# Changing a minibinder against a RidA family protein

Our target is a RidA family protein from Alphaproteobacteria.

Target sequence: MMSWKFALIGAALLCATALPAAAQRVVPPGQTIFFFSGTTADPLNPAIPAGSPGRMGDTVQQTDSALNKLQGMLAAKGLGFGDVVKATVFLVADPAKGGQMDFAGLNGEWAKRFGTTDQPNRPSRSAFQITQLPLPGALVEVELIAAKQMP

Starting binder: SEERERVILEKLAALADRLRRRGLDVRVVPDPDPQPDPELDAPPDQGVTLEAVAAAIEAFGRREAPAIAEFLARGAAKVITEFGGYRVEVTLP

In silico complex, binder last:
Amino acid sequence: MMSWKFALIGAALLCATALPAAAQRVVPPGQTIFFFSGTTADPLNPAIPAGSPGRMGDTVQQTDSALNKLQGMLAAKGLGFGDVVKATVFLVADPAKGGQMDFAGLNGEWAKRFGTTDQPNRPSRSAFQITQLPLPGALVEVELIAAKQMP
Amino acid sequence: SEERERVILEKLAALADRLRRRGLDVRVVPDPDPQPDPELDAPPDQGVTLEAVAAAIEAFGRREAPAIAEFLARGAAKVITEFGGYRVEVTLP
Repeated sequence: MMSWKFALIGAALLCATALPAAAQRVVPPGQTIFFFSGTTADPLNPAIPAGSPGRMGDTVQQTDSALNKLQGMLAAKGLGFGDVVKATVFLVADPAKGGQMDFAGLNGEWAKRFGTTDQPNRPSRSAFQITQLPLPGALVEVELIAAKQMP
Repeated sequence: SEERERVILEKLAALADRLRRRGLDVRVVPDPDPQPDPELDAPPDQGVTLEAVAAAIEAFGRREAPAIAEFLARGAAKVITEFGGYRVEVTLP
């Protein structure tokens, strides 16, 4: 059980170090950089037992939940999605999509928060398919890096 | 619980050690405005295990230490991340 979690983390480390550095946006000097470590969805249907189908929802529902949670975490620091400079997304194959990663579902929810009329900024993003996330039934994990001038 | 907090602090100390070996100043302090963390606060049968949380902190250190150092080298004043009710603040010496 625990060995799978270490193997997944190890593989993700190699991919992340290559891609984020190459795509990282330049930020003005003197800003504070906030790392929001990986965020997964809240259960869609909490009454369903952990690990059972339908508890966590599909990729679309889990992306919506994770981004809503991140919006709250950003707001607690006086930040919004417009302050995000880098994102890393880990996706697991979605049973509702024939066991394939639902990249279109991710992108649909993403487009509601980034690159909109009201929030036109888009962060650099790296997205990776992985075998499994530590939270049972989780299909999406989102990590954000934000930057803002603090007083 | 005390055991849960102790394990988290041990892993944060190791993260801080990794960053200090890169020549960075690191502070680990209680988060002044903690947010609920469902992965850490869930009942054992409904969320991630303490072992998984500890592994996530270790993996974060391995994966992100170069990025943290690069942000600071490029002129960031500070890098902040938070785990388990604790804030990790990283600066240049």

Every structure and effect we discuss is a model's prediction, plausible but untested by experiment.

## 1. E64Y/I80E/E82L

Binder Glu64 lies against target Phe35, near the like-charged Glu143. On the binder's second strand, Ile80 touches target Thr32 and Phe34, and Glu82 forms a salt bridge with target Lys77. These changes likely make a tighter binder, and this mutant becomes the parent, our best design so far.

Tyr64 hydrogen-bonds to Glu143, plausibly relieving repulsion. Glu80 keeps the backbone hydrogen bonds to target Ile33 and Phe35, and Leu82 rests against Lys77. We can't divide the credit.

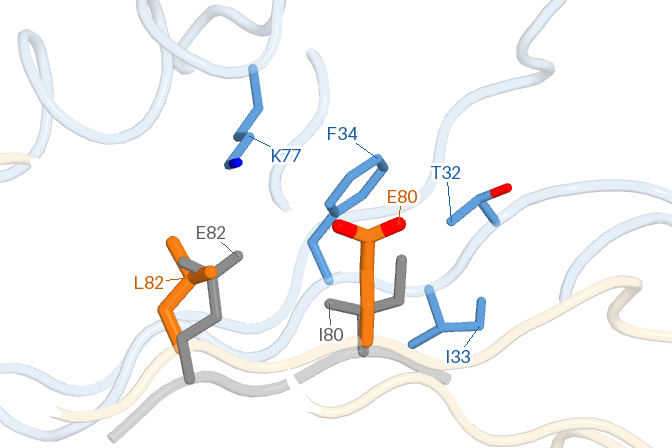
I80E and E82L near target Thr32, Ile33, Phe34 and Lys77, with old side chains gray, new ones orange and target residues blue. In every panel, a dashed line is a polar contact in that particular model; the text counts only contacts that most of the models share.

## 2. E51R/F60L/A77V

Let's talk about Glu51, which has no stable target contact, helical Phe60, which meets target Phe35, and loop Ala77, beside target Gly30 and Gln31. Changing them is predicted to hurt binding badly.

The model finds no reliable pose. Leucine may fit Phe35 less well, or valine may crowd the loop.

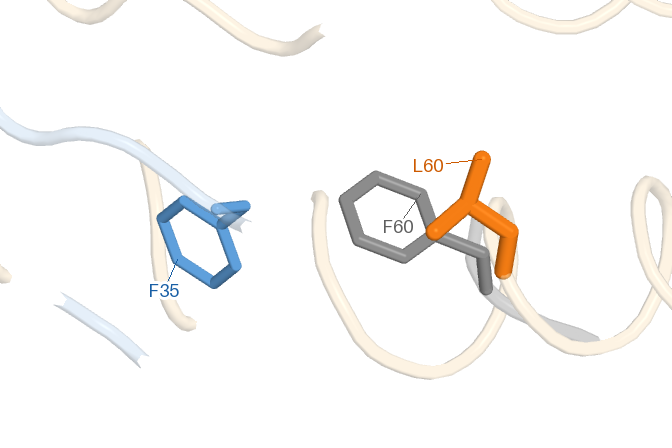
F60L beside target Phe35, overlaid on the parent's pose.

## 3. A59G/K78I/F83L

Ala59 makes no lasting contact, Lys78 lies along target Thr32, and Phe83 meets target Ser37. As for this mutant, it ends up with much worse predicted binding.

Ile78 keeps the old contacts, but Leu83 only grazes Ser37, and binder Phe71 loses target Val27. Glycine may also weaken the helix.

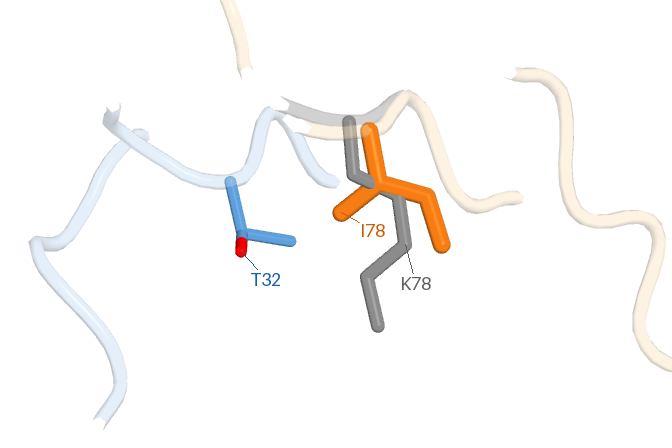
K78I beside target Thr32.

## 4. R63I/K78N

Helical Arg63 forms a salt bridge with target Glu143, while Lys78 touches target Thr32. If these changes go ahead, we expect the parent to remain by far the better binder.

The pose shifts, Ile63 meets target Ala12, and Asn78 hydrogen-bonds to Thr32. The new contacts may not repay the lost salt bridge.

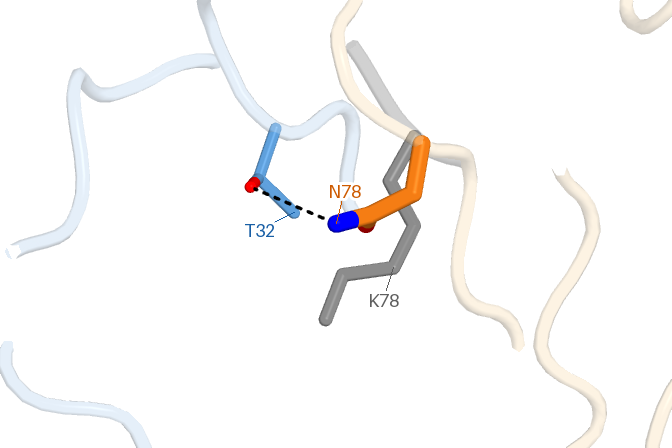
K78N beside target Thr32.

## 5. Q46D/V48A/R63K

In a binder loop, Gln46 brushes target Ala50, Arg55 and Leu135, and Val48 leans on Leu135. Arg63 pairs with target Glu143. These changes likely make a much looser binder.

Lys63 keeps the salt bridge, but both loop positions lose contact and the pose moves. A positive charge at 63 apparently cannot secure the interface alone.

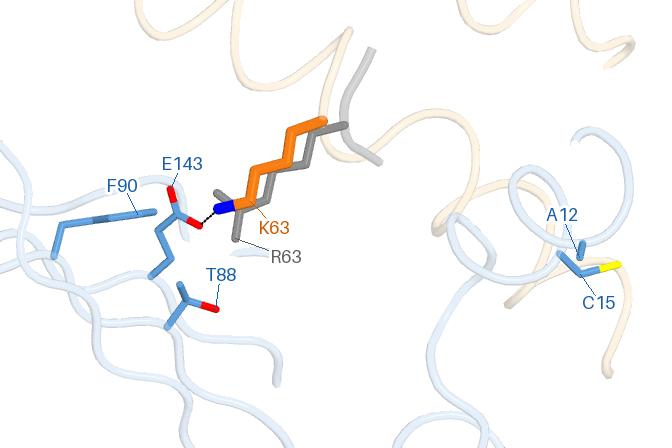
R63K among target Ala12, Cys15, Thr88, Phe90 and Glu143.

## 6. K78R/E80I/L82E

Let's talk about the strand, where Lys78, Glu80 and Leu82 touch target Thr32, Phe34 and Lys77, respectively. This mutant is predicted to bind worse.

Arg78 hydrogen-bonds to Thr32, Ile80 regains contact with it, and Glu82 restores its salt bridge. The contacts don't explain the loss, but it suggests that the first mutant's strand changes were useful.

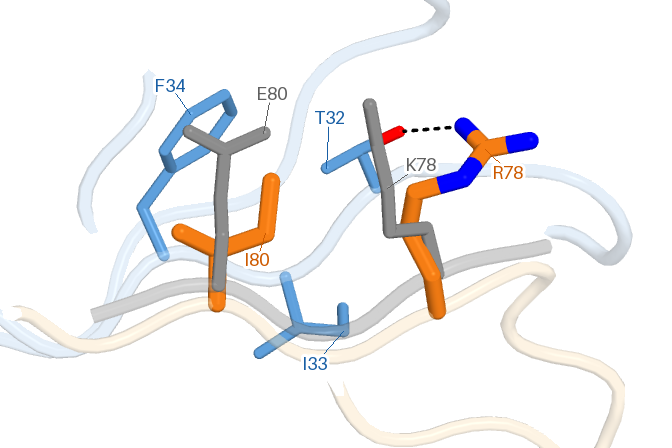
E80I and K78R near target Thr32, Ile33 and Phe34.

## 7. D25R/K78R

Asp25, on the first strand, has no stable target contact, and Lys78 lies along target Thr32. As for this pair, the binder ends up with about the same predicted affinity, so we keep the parent.

Arg25 finds no partner, and Arg78 reproduces lysine's contacts. That points to positions 80 and 82 for the previous loss.

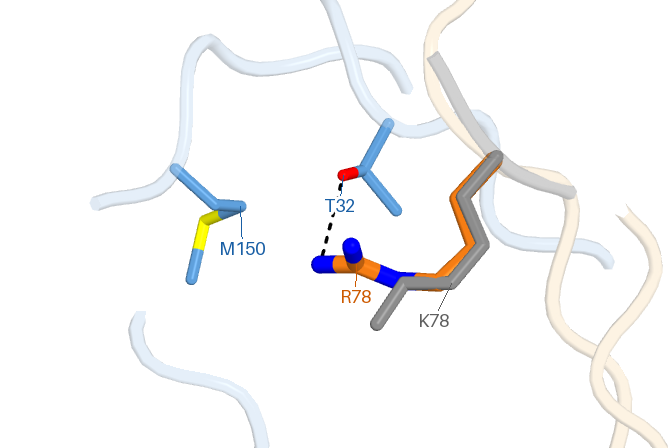
K78R with target Thr32 and Met150.

## 8. F71M/A76L

Helical Phe71 nestles among target Val27, Ile33, Phe35 and Ile145, and loop Ala76 also touches Ile33. If this mutant goes ahead, the parent is expected to outperform it by a wide margin.

No dependable pose emerges. This hydrophobic patch may need a rigid ring, or leucine may be too bulky next to it.

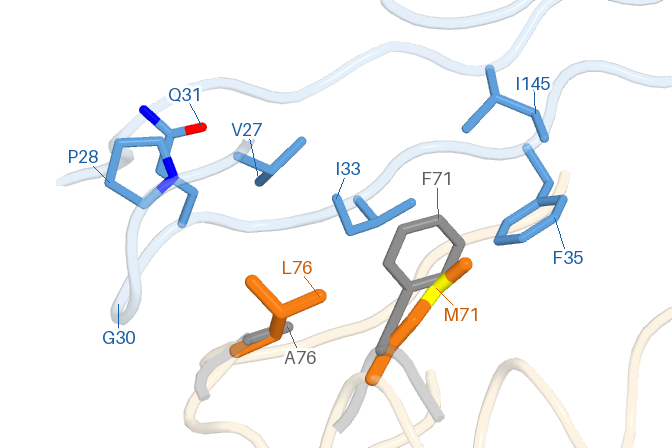
F71M and A76L near target Val27, Pro28, Gly30, Gln31, Ile33, Phe35 and Ile145.

## 9. A77S/V79L/L82I

Binder Ala77 makes a backbone hydrogen bond to target Gln31, Val79 contacts target Ile33 and Phe35, and Leu82 meets target Lys77. These changes likely make a far looser binder.

The model cannot place it with confidence. Even conservative swaps may disturb a closely fitted strand.

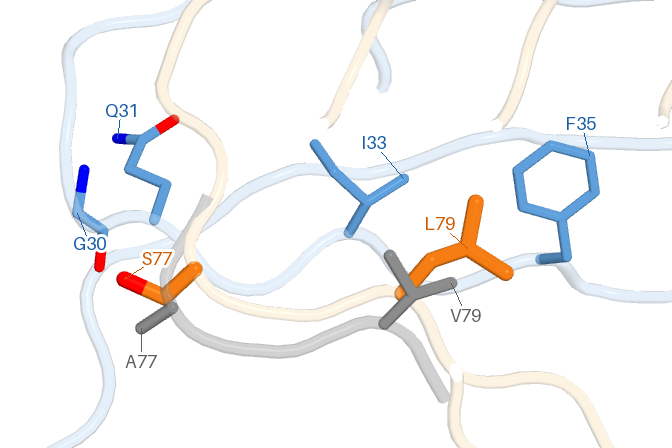
A77S and V79L near target Gly30, Gln31, Ile33 and Phe35.

## 10. R63M/E80R

Let's talk about Arg63, paired with target Glu143, and Glu80, against target Phe34. Replacing them is predicted to hurt binding severely.

Again the pose is uncertain. Methionine cannot form the salt bridge, and Arg80 might be repelled by target Lys77.

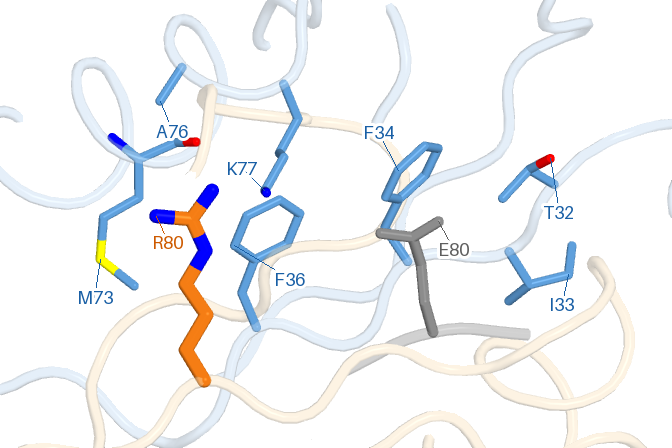
E80R overlaid on the parent's pose, near target Thr32, Ile33, Phe34, Phe36, Met73, Ala76 and Lys77.

## 11. K78R/T81Y

Lys78 touches target Thr32, while Thr81 contacts target Phe35 and hydrogen-bonds to its backbone. As for this mutant, it ends up with much better predicted binding and becomes the parent.

Arg78 hydrogen-bonds to Thr32, and Tyr81 trades threonine's hydrogen bond for contact spanning target Phe35 and Ser37. Binder Asp37 gains a salt bridge to target Lys69, though it also nears the like-charged Asp42. Since K78R brought no gain earlier, the broad ring is the likelier contributor.

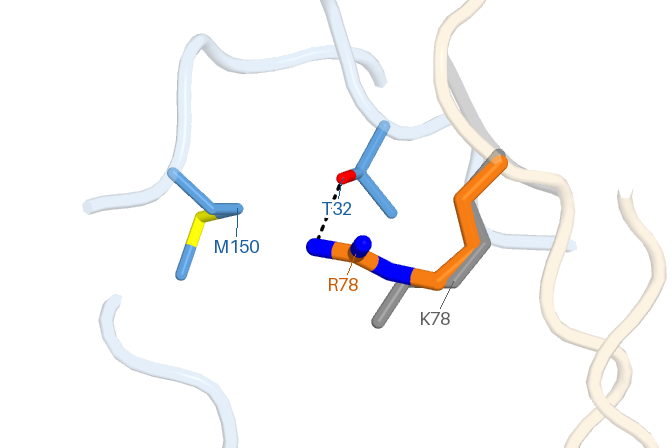
K78R near target Thr32 and Met150.

## 12. Q46S/F60I/L82K

Gln46 brushes target Ala50 and Arg55, Phe60 meets target Phe35, and Leu82 contacts target Phe36 and Lys77. If these changes go ahead, the parent should stay far ahead in predicted binding.

Ser46 reaches target Pro136, but the pose shifts and Ile60 loses Phe35. Lys82 sits near Lys77, probably repelling it, and binder Asp31 loses its salt bridge to that lysine.

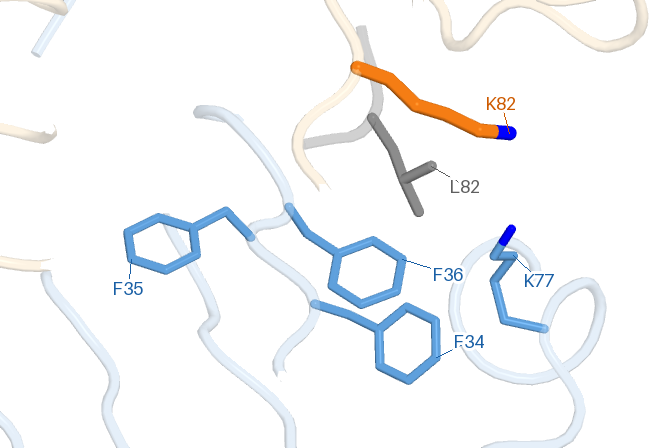
L82K near target Phe34, Phe35, Phe36 and Lys77.

## 13. D33L/A67V/F83Y

Binder Asp33, in a loop, grazes target Ala76 and Lys77. Helical Ala67 has no stable contact, and Phe83 meets target Ser37. These changes likely make a tighter binder, our new parent.

Leu33 and Val67 only brush target Met73 and Ala16, respectively, and Tyr83 stays on Ser37. Binder Pro34 takes over from Gln35 against target Met73 and Ala76, and binder Pro38 reaches target Pro43. The loop may be better seated, though no change is tested alone.

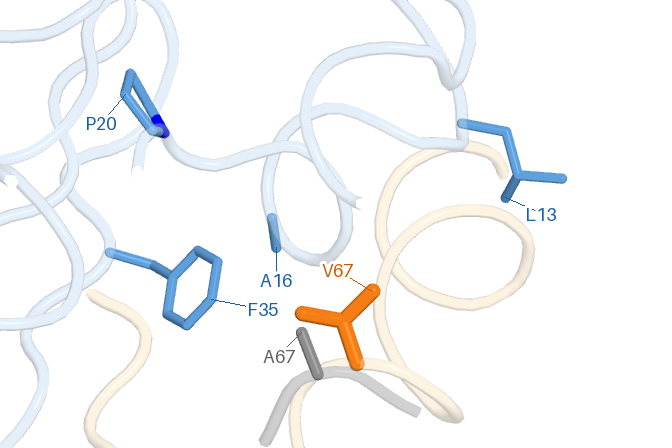
A67V near target Leu13, Ala16, Pro20 and Phe35.

## 14. I68V/V79M

Let's talk about Ile68 and Val79, which both contact target Phe35, with Val79 also on target Ile33. Changing them is expected to hurt binding greatly.

The shorter Val68 loses Phe35. Met79 keeps its partners, but the pose shifts and the salt bridge to target Lys69 disappears. Side-chain size probably matters here as much as hydrophobicity.

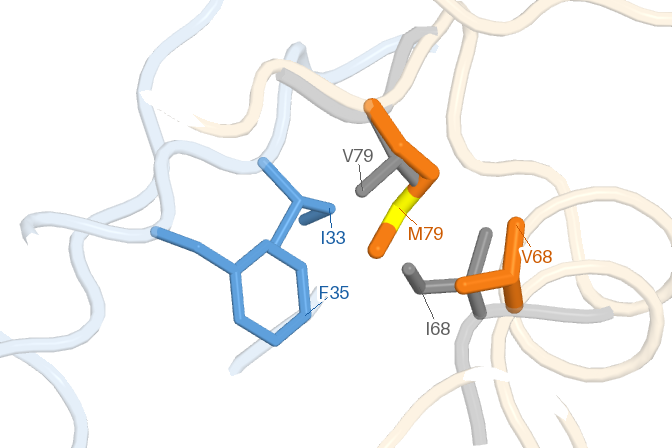
V79M and I68V near target Ile33 and Phe35.

## 15. F60I/R78K/L82A

Phe60 meets target Phe35, and Arg78 meets target Thr32. Leu82 touches target Phe36 and Lys77, with its backbone bonded to Phe35 and Ser37. As for this mutant, it ends up binding far worse in the model.

Lys78 keeps its contacts, but in a shifted pose Ile60 moves to target Leu8 and Ala82 loses those backbone bonds. Leucine may help hold this end of the strand down.

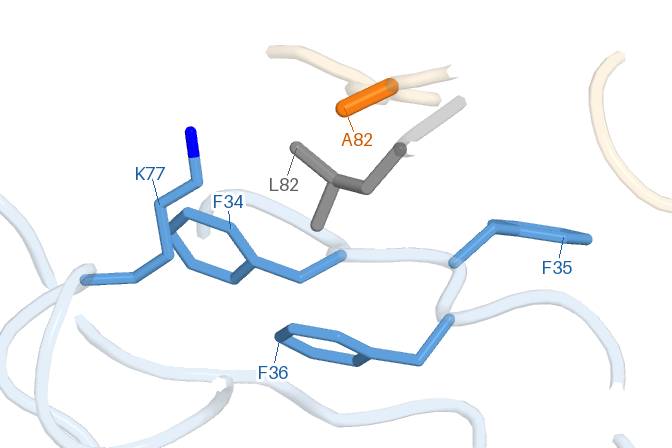
L82A near target Phe34, Phe35, Phe36 and Lys77.

## 16. F60Y/V79I/L82A

Phe60 and Val79 both touch target Phe35, and Leu82 lies against target Phe36 and Lys77. If this mutant goes ahead, the parent is predicted to remain much the better binder.

Ile79 keeps its partners, but Tyr60 trades Phe35 for target Glu143, and Ala82 again loses its bonds. Either loss could be responsible.

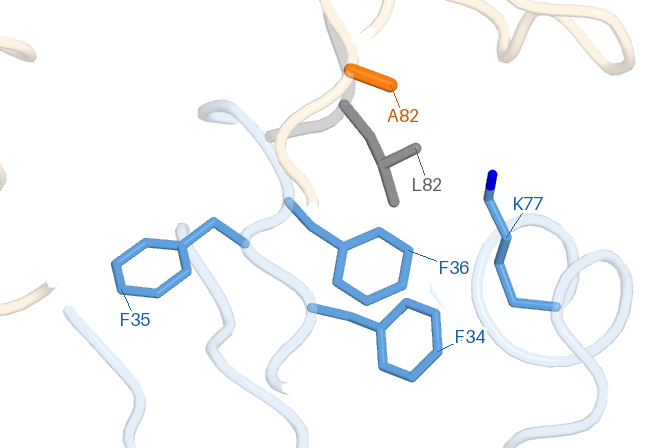
L82A beside target Phe34, Phe35, Phe36 and Lys77.

## 17. R78K/E80Q

Arg78 and Glu80 both touch target Thr32, and Glu80 also meets target Phe34. These changes likely make the binder neither tighter nor looser, so the parent stays.

All their contacts persist, suggesting that glutamate's charge is dispensable.

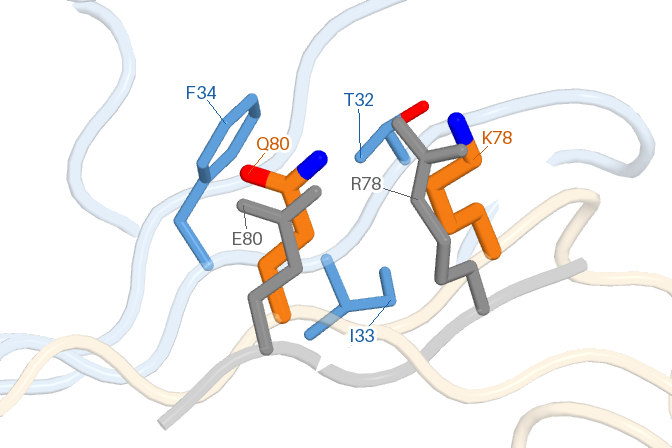
E80Q and R78K near target Thr32, Ile33 and Phe34.

## What the predictions favor

Our best design is mutant 13, carrying D33L/E64Y/A67V/K78R/I80E/T81Y/E82L/F83Y. It has a confidently modelled interface and far better predicted binding than the start.

Final binder: SEERERVILEKLAALADRLRRRGLDVRVVPDPLPQPDPELDAPPDQGVTLEAVAAAIEAFGRRYAPVIAEFLARGAARVEYLYGGYRVEVTLP

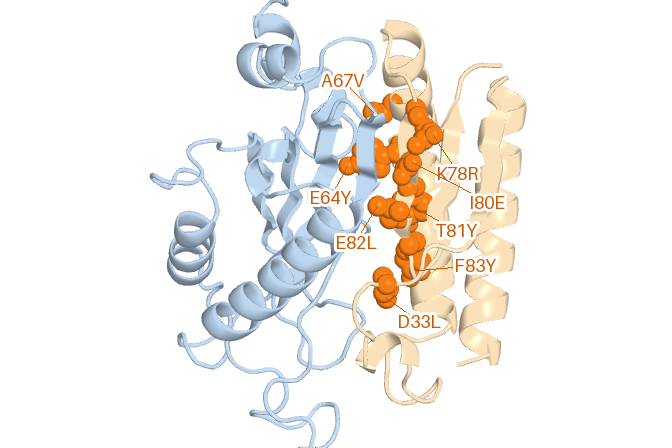
The final complex, with the target pale blue, the binder pale orange and side chains that differ from the start as orange spheres.

The predictions favor a binder whose residues 75 to 82 pair, backbone to backbone, with target Gly30 through Ser37. They also favor a hydrophobic cluster around target Phe35: binder Phe60, Tyr64, Ile68, Phe71, Val79 and Tyr81, with small alanines at 76 and 77 in the adjoining loop.

Leucine suits binder position 82, and an aromatic ring suits 83. Position 78 accepts lysine or arginine, and 80 accepts glutamate or glutamine. Around the edge, binder Arg63, Asp31 and Asp37 complement target Glu143, Lys77 and Lys69, respectively.

The predictions argue against reshaping the cluster, shrinking Leu82, removing the charge at 63, or placing positive charge at 80 or 82 near target Lys77. Because the changes always come in groups, each single-residue preference remains an inference.